# Side-chain replacements in a minibinder against a bacterial cofactor biosynthesis protein

The target is a bacterial dinitrogenase iron-molybdenum cofactor biosynthesis protein.

Target sequence: MKVCVTAVSPGLEAEVDPRFGRAQYFVIVETDTMDCESIPNPNINAVGGAGIQSAQLVAEKGCKVVITGHVGPNAAQALQAAGVKVITGAQGLKVREAIEKFVKGDLKAEEINVSSNQSDMQSLKKEFEELKSKISELEERIKKLEQK

Starting binder sequence: SNLSPGELSEENQRSAMVMQKELYRKKRILQEAARRLKARGSPEANAIVRDINAILEEIDDLIDKGD

Predicted starting complex, target first:
């Protein structure tokens, strides 16, 4: 089974990167052999959609599970759509430790719950609208100053 | 709405992509404005730069929450 672990550096001895979409590396481990491929994240500086693009990347590599620290709702939706399960809260482990715990059944992979994810998306959308309002007010102050 | 789980997931992905692209666009506009206002250097311009920097932090936090 292919499992992706987000990591701060390459290899099985790397520490888990708590971020998913902008993790420094994706370490893809074949759990039957412990062979691994470490991919520098091409999406770390993406303009929009890093979580979605990173989810697509790990799915295209054939990963069935992602082990990481945190997952945002954009990334969670993309992983769920691709049939990739997620284990969160792995910060503080090395990649090898995370894989060994997963194989032993000490880490539980979950499917993303659509209702819970929809609630997270609504909260995110609300924050976005509030921020847009603040930005619009700030843009008006800039405009008035520069017209002087 | 009447969307199935798969259709709802696809709509949320599109909405999320639009949202993040807009945040990055606004971030770049505000960064450029901050550079212009720093060059002015007046007390009023400097106050707006401080408010720009606070908003840039909120933009970055919201981007991170989505990823």
């Amino acid at each position: 089974m292919k499992v992706c672990v987000t990591a701060v550096s390459p290899g099985l001895e790397a520490e888990v990167d708590p971020r998913f979409g902008r993790a420094q590396y994706f370490v893809i481990v074949e759990t039957d052999t412990m062979d691994c491929e470490s991919i520098p994240n091409p999406n770390i500086n993406a303009v929009g959609g890093a979580g979605i693009q990173s989810a697509q990347l790990v799915a295209e590599k054939g990963c069935k599970v992602v082990i990481t620290g945190h997952v945002g709702p954009n990334a969670a939706q993309a992983l769920q759509a691709a049939g990739v399960k997620v284990i969160t809260g792995a910060q503080g482990l090395k990649v090898r430790e995370a894989i060994e715990k997963f194989v032993k059944g000490d880490l539980k992979a979950e499917e993303i719950n659509v209702s819970s994810n929809q609630s997270d998306m609504q909260s995110l959308k609300k924050e976005f609208e509030e921020l847009k309002s603040k930005i619009s007010e700030l843009e008006e102050r800039i405009k008035k100053l520069e017209q002087k | 709405s009447n969307l199935s789980p798969g259709e709802l997931s696809e709509e949320n992905q599109r909405s999320a992509m639009v949202m993040q692209k807009e945040l990055y666009r606004k971030k770049r506009i505000l960064q450029e404005a901050a550079r212009r206002l720093k060059a002015r250097g007046s007390p009023e311009a400097n106050a707006i730069v401080r408010d720009i920097n606070a908003i840039l932090e909120e933009i970055d936090d919201l981007i991170d929450k989505g990823d």

All structures and outcomes described here are computed predictions that no measurement has verified.

## The target's long helix and glycine-rich loops

Q: In step 1, does binding get worse or better when the starting binder receives the replacements S15A and D51T?

A: Most likely neither, by prediction, so the starting binder remains the parent, the best design so far. Binder Asp51 gives up a salt bridge with target Arg141, while the new threonine rests against target Leu138, which may compensate. Binder position 15 only grazes target Lys125 with either side chain.

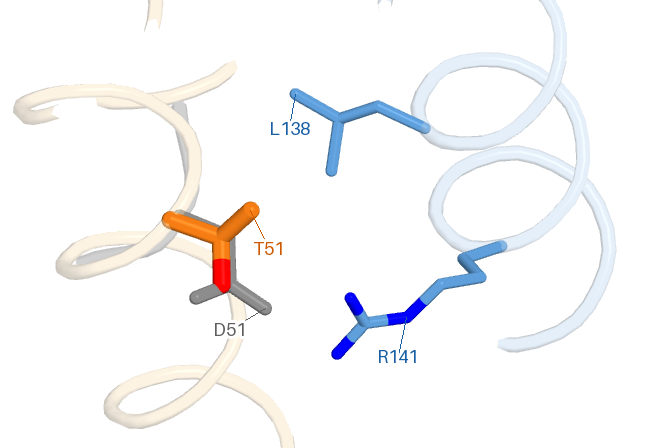
D51T near target Leu138 and Arg141, with the old side chain in gray, the new one in orange and target residues in blue. Dashes in these pictures mark polar contacts in a single prediction; the description keeps to bonds found in a majority of the models.

Q: Imagine a binder that differs from the parent only by Q13W, R40H, K65N and G66T. How does its affinity compare in step 2?

A: Predicted affinity is roughly unchanged, and the parent stays. Binder position 13 moves from target Ala78 to Ile52, and position 40 remains peripheral. Binder Asn65 cannot keep the lysine's salt bridge to target Glu127, while Thr66 retains backbone hydrogen bonding to target Asn74. Gains and losses may cancel.

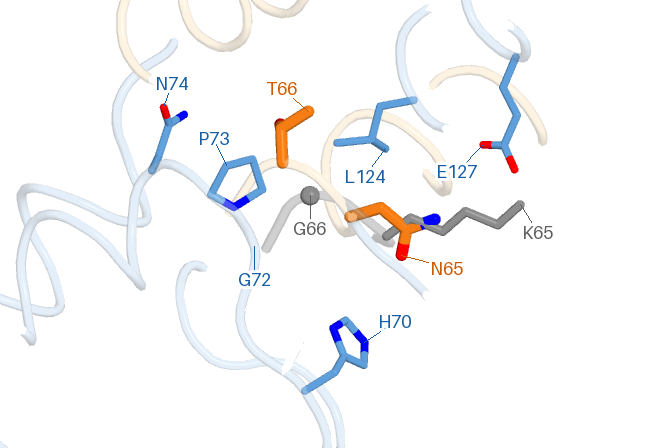
G66T and K65N beside target Pro73, Asn74, Leu124 and Glu127.

Q: Does step 3, with A16S, E22F, Y24A and G66L, leave affinity intact?

A: No, predicted affinity increases, and all four replacements carry forward. Binder Ser16 hydrogen-bonds to target Asn74, where alanine only made contact. Binder Phe22 replaces an acid beside target Phe128 with an aromatic ring and also reaches target Lys132. Binder Leu66 adds a nonpolar side chain against target Leu124.

Together these plausibly outweigh the removal of binder Tyr24, which hydrogen-bonded to target Arg22 and covered Val47 and Gly48. No single replacement can take the credit.

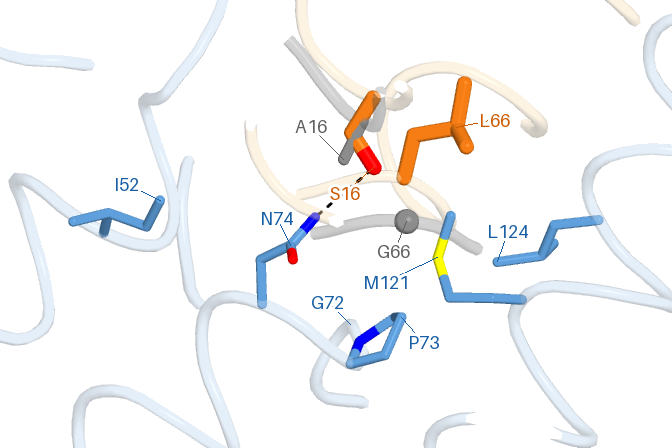
G66L and A16S with target Ile52, Asn74, Met121 and Leu124.

Q: Which direction does binding move in step 4, with L23V, E44I, E58Y and D67G?

A: Downward, in the prediction, so the parent is kept. The binder's Glu44, Glu58 and Asp67 lose their salt bridges to target Lys148, Lys134 and Arg22, respectively. Nonpolar contact survives, with binder Val23, Ile44 and Tyr58 meeting target Phe128, Leu145 and Leu131. Lost charge pairing is therefore a reasonable explanation.

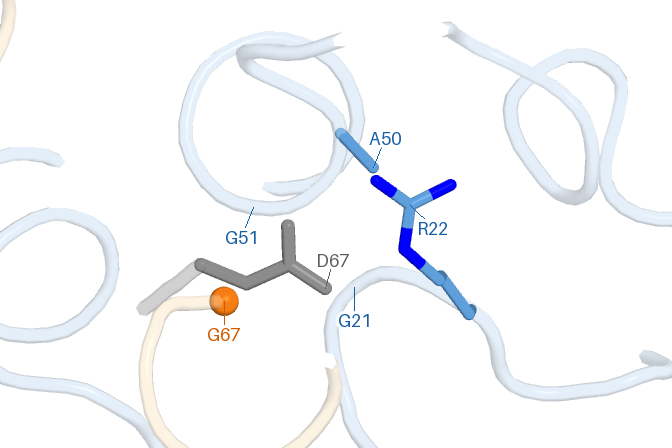
D67G among target Gly21, Arg22, Ala50 and Gly51.

## The starts of the binder's helices

Q: Is binding worse or better with A45R in step 5?

A: Better, according to the prediction, and Arg45 joins the parent. Both alanine and arginine only brush target Leu145, and binder Ile48 loses its contact with target Arg141. The gain belongs to this replacement alone, but the contacts do not explain it.

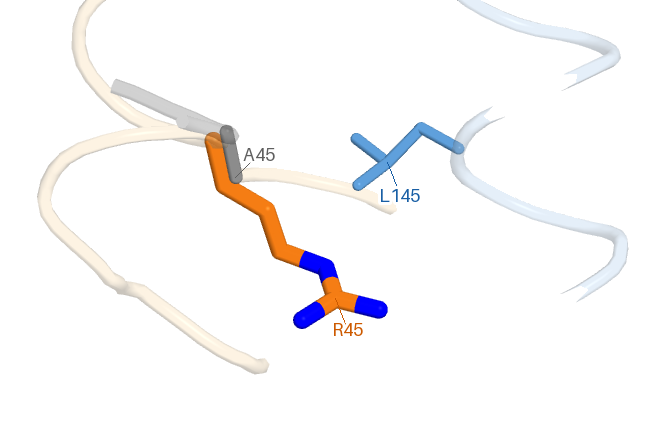
A45R beside target Leu145.

Q: Suppose the only difference from the parent in step 6 is N12S. How does affinity compare?

A: Predicted affinity is lower, so Asn12 stays. This binder asparagine hydrogen-bonds to target Gln118 and lies against Met121. Serine bonds to target Asn74 instead, and binder Met17 leaves target Gly48. The longer amide probably matters for reaching the target's long helix, and a hydrogen bond elsewhere seems a poor substitute.

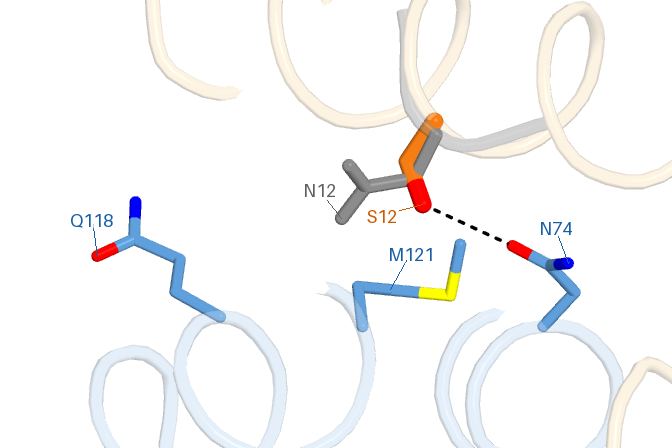
N12S with target Asn74, Gln118 and Met121.

Q: Does P5F, in step 7, leave affinity intact?

A: Yes, modelled affinity is about the same, and the parent keeps Pro5. Phenylalanine settles against target Val114, which proline scarcely reaches. Extra nonpolar contact at this edge of the interface apparently adds little.

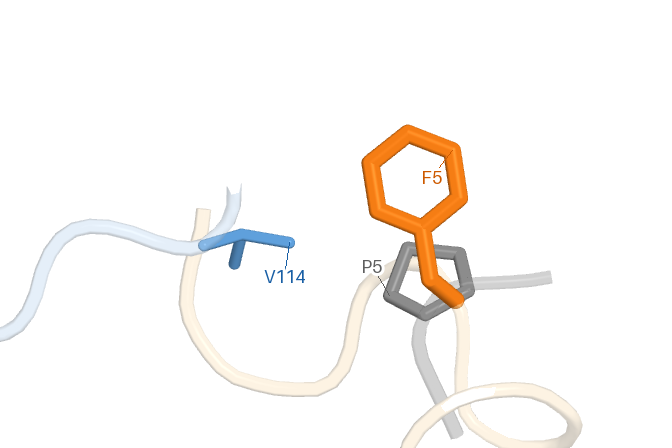
P5F next to target Val114.

## The helix bundle and the binder's tail

Q: Which way does binding move with E44D and I59Y in step 8?

A: Sharply downward, by prediction, and neither is kept. Binder Asp44 has the same charge as glutamate but less reach, and it loses the salt bridge to target Lys148 and most contact with Leu145. Binder Ile59 sits against target Ile135, whereas tyrosine only skims Leu131.

Other binder contacts with target Ile142 and Leu131 also vanish, despite some gains elsewhere. The bulky ring may disturb the fit between helices, though its effect cannot be separated from that of the shorter acid.

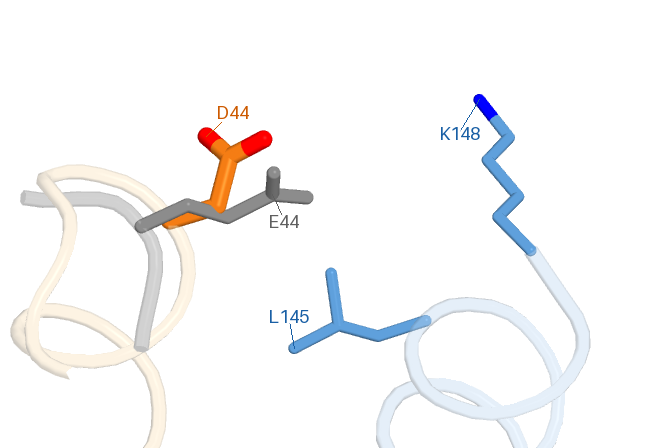
E44D near target Leu145 and Lys148.

Q: Does binding get worse or better with S9T, K21E, I59V and L62F in step 9?

A: Much worse, the prediction says, so the parent stands. Binder Thr9 gains a hydrogen bond to target Gln77, and Phe62 reaches target Leu124 while keeping the leucine's partners. However, binder Glu21 loses the lysine's contact with target Val47, and Val59 touches target Leu131 instead of Ile135. As in step 8, a large predicted drop accompanies position 59 leaving Ile135, which suggests that isoleucine fits especially well.

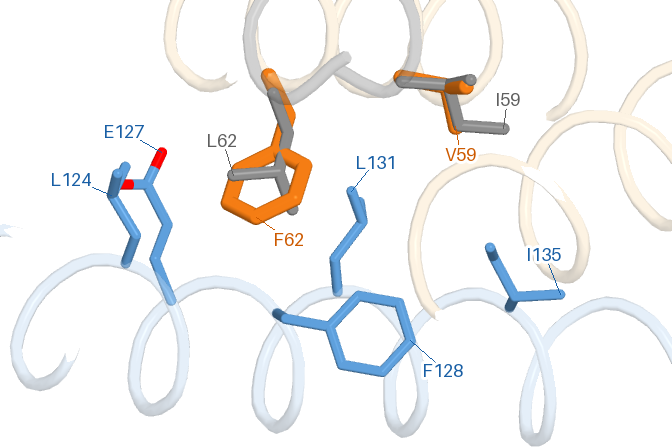
L62F and I59V with target Leu124, Phe128, Leu131 and Ile135.

Q: Picture the parent with just Q31E and D64T for step 10. How does its affinity compare?

A: Predicted affinity is higher, and both replacements carry forward. Binder position 31 has no lasting target contact before or after, and Thr64 lies against target Arg19 as aspartate did. Elsewhere, binder Gln20 loses a hydrogen bond to the backbone of target Gly49, and binder Ile63 leaves target Arg22. These contacts do not account for the improvement.

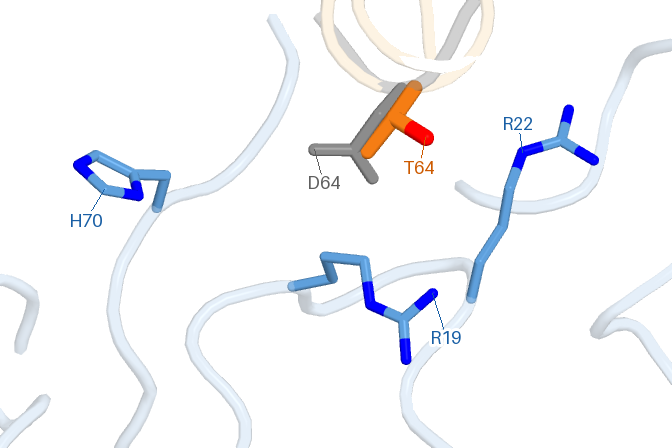
D64T with target Arg19, Arg22 and His70.

Q: Do M19I and L66Q leave affinity intact in step 11?

A: No, predicted affinity drops steeply, and both are discarded. Binder Met19 spans target Lys125 and Phe128, but the branched isoleucine reaches only Phe128. Binder Gln66 loses the leucine's close fit with target Leu124 and its backbone hydrogen bond to Asn74, and neighboring binder Asp67 shifts its backbone bond from target Asn74 to Gly21. A polar amide may suit the surface of Leu124 poorly, although either replacement could be responsible.

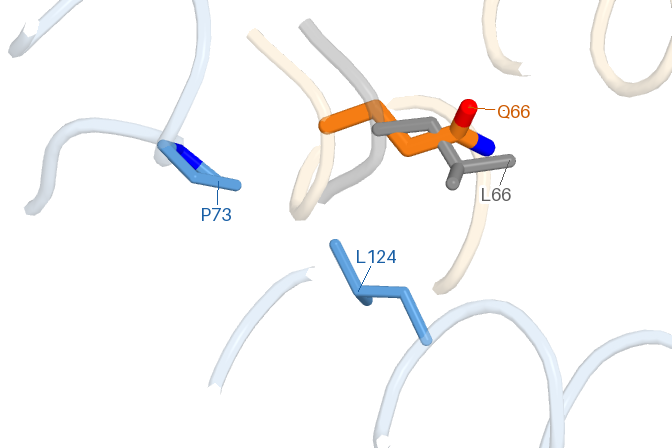
L66Q beside target Pro73 and Leu124.

## The rim and the nonpolar face of the long helix

Q: Where does binding go with S15A and N53D in step 12?

A: Nowhere; it is predicted to stay flat, and the parent is unchanged. Binder position 15 remains at the fringe of target Met121 and Lys125, and position 53 has no stable partner on the target. Both apparently have little to gain or lose.

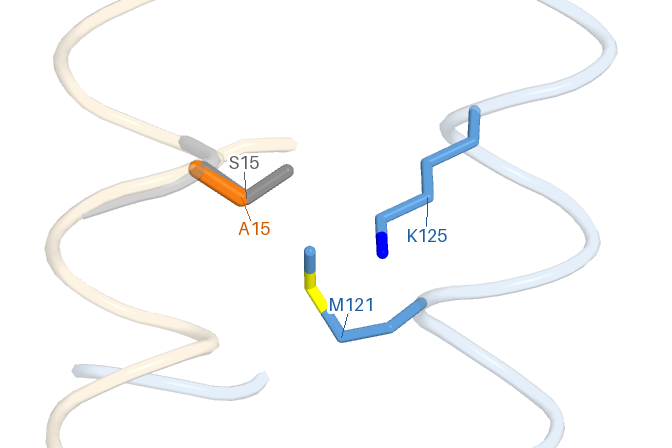
S15A near target Met121 and Lys125.

Q: Is binding worse or better with S15G and I52T in step 13?

A: Neither, as modelled, so the parent stays. Binder Gly15 gives up an already faint contact. Binder Thr52 keeps target Leu138 but loses Ile142, while binder Leu30 gains contact with Leu138. Threonine branches like isoleucine and may preserve enough of its shape.

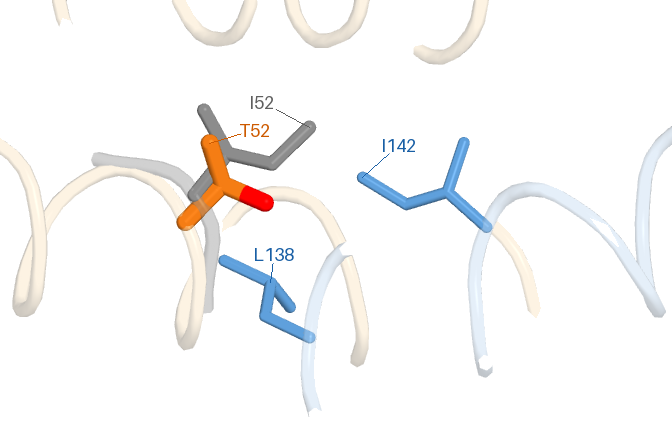
I52T with target Leu138 and Ile142.

Q: Imagine the parent carrying Q13F, M17W, L30M and L66W in step 14. How does affinity compare?

A: Predicted affinity is far lower, and none is kept. Binder Phe13 still meets target Ile52 and Asn74 but lacks the backbone hydrogen bond to Asn74. Binder Trp17 loses the methionine's contact with target Gly48. Binder Met30 gains contact with target Leu138, Glu139 and Ile142, and Trp66 touches target Met121 as well as Leu124.

As in step 11, binder Asp67 switches its backbone bond from target Asn74 to Gly21. The large rings may displace useful interactions even as they create others.

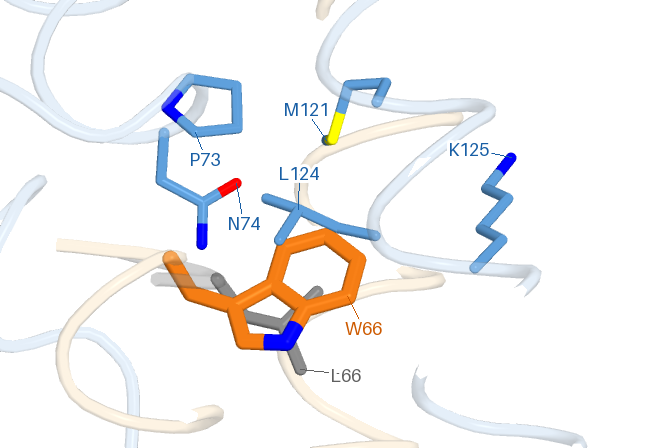
L66W among target Pro73, Asn74, Met121 and Leu124.

Q: Does affinity remain intact with I55L in step 15?

A: Yes, computed affinity holds, and the parent retains Ile55. Leucine keeps the contacts with target Leu131, Lys134 and Leu138 and adds Ile135. This binder position seems to accept either shape of a medium-sized nonpolar side chain.

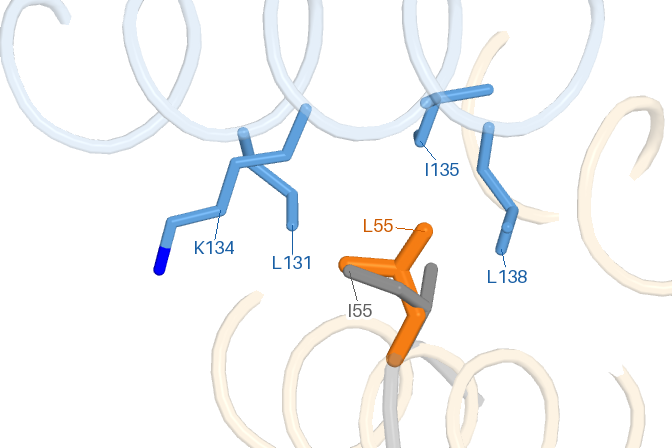
I55L with target Leu131, Lys134, Ile135 and Leu138.

## The charged flanks of the long helix

Q: Which direction does binding take with L37K and E58T in step 16?

A: Far downward, by prediction, so both are dropped. Binder Leu37 rests against target Glu146, but lysine forms no lasting contact there despite its opposite charge. Binder Thr58 keeps target Leu131 and loses the salt bridge to Lys134. That bridge also disappears in step 4, so it may be important, though neither step isolates it.

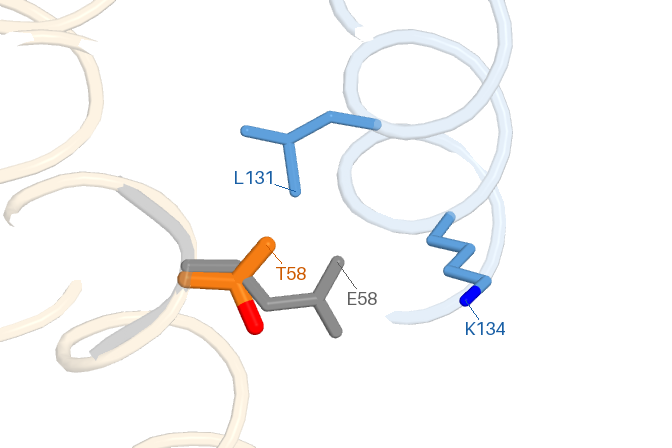
E58T beside target Leu131 and Lys134.

Q: Does K65Y make binding worse or better in step 17?

A: Most likely neither, in the prediction, and Lys65 stays. Binder Tyr65 trades the salt bridge with target Glu127 for contact with His70 and still touches Leu124. Together with step 2, this suggests that this particular bridge is dispensable.

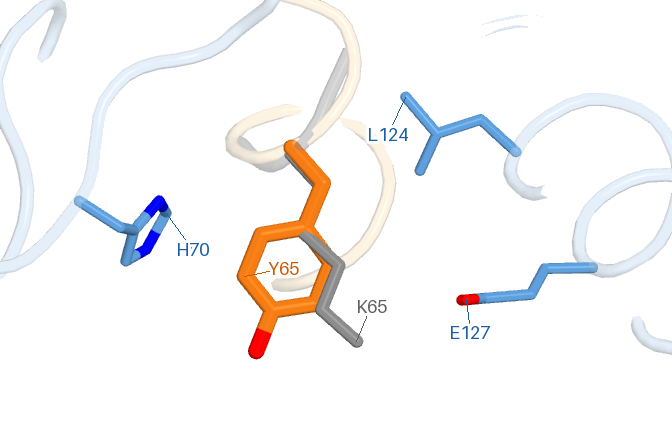
K65Y with target His70, Leu124 and Glu127.

Q: Consider a step 18 variant with M17L, M19W, R36H and L62N. How does its affinity compare with the parent's?

A: It is predicted to be much lower, and the parent is retained. Binder Leu17 moves from target Gly48 to Ile52 and Asn74, both of which binder Gln13 loses. Binder Trp19 adds contact with target Met121 and Leu124, but His36 loses the arginine's salt bridge to target Glu146. Binder Asn62 keeps target Leu131 while losing Glu127 and Phe128. Placing a polar group on this nonpolar face is plausibly costly, although the four effects are entangled.

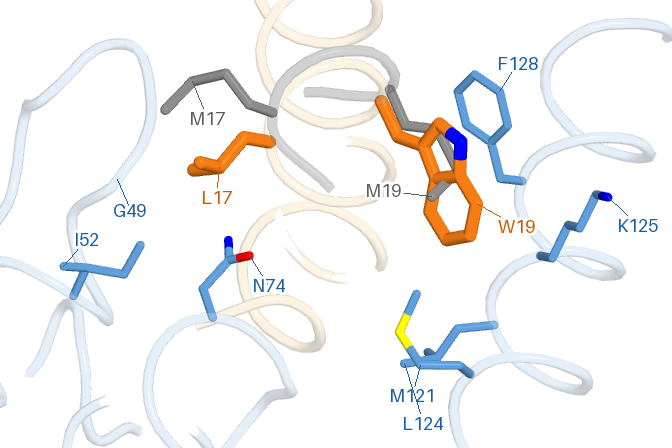
M19W and M17L with target Ile52, Asn74, Met121, Leu124, Lys125 and Phe128.

## The whole interface

The best design is the parent formed in step 10, carrying A16S, E22F, Y24A, Q31E, A45R, D64T and G66L. It is predicted to bind far better than the starting binder, and its interface is modelled with confidence.

Final binder sequence: SNLSPGELSEENQRSSMVMQKFLARKKRILEEAARRLKARGSPERNAIVRDINAILEEIDDLITKLD

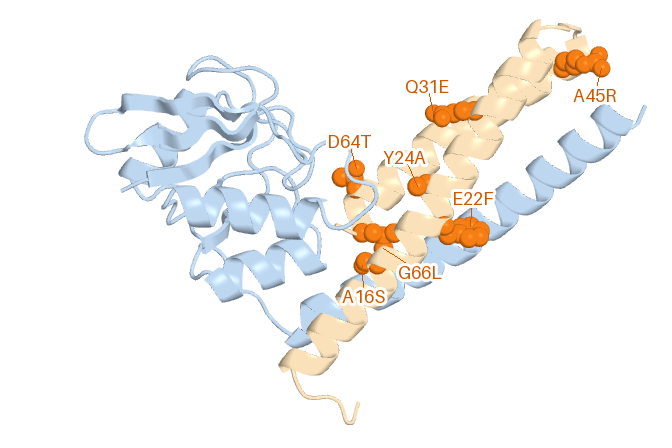
The final complex, with the target in pale blue, the binder in pale orange and side chains that differ from the start as orange spheres.

The predictions favor a binder that covers the nonpolar face of the target's long helix, from Leu124 to Leu145. Binder Met19, Phe22, Leu23 and Leu62 surround target Phe128, while binder Ile59, Ile55, Ile52 and Ile48 continue along that face. Isoleucine appears preferred at binder position 59 and leucine at 62 and 66, although this evidence comes from combined replacements. Position 55 also accepts leucine, and 52 tolerates threonine.

Around this core, the predictions favor polar side chains long enough to reach their partners. The clearest case is binder Asn12 with target Gln118. Binder Arg36, Glu44 and Glu58 also seem worth keeping opposite target Glu146, Lys148 and Lys134. Near the target's loops, the favored arrangement has binder Ser16 and the backbone of Leu66 and Asp67 hydrogen-bonding to target Asn74, with Asp67 also pairing with target Arg22.

The predictions disfavor serine at binder position 12, along with combinations that shorten or neutralize those charged side chains or put large rings or polar amides at 59, 62 or 66. Positions 5, 15, 51 and 65 tolerate the replacements tried, and added contact alone is no reliable sign of better predicted binding.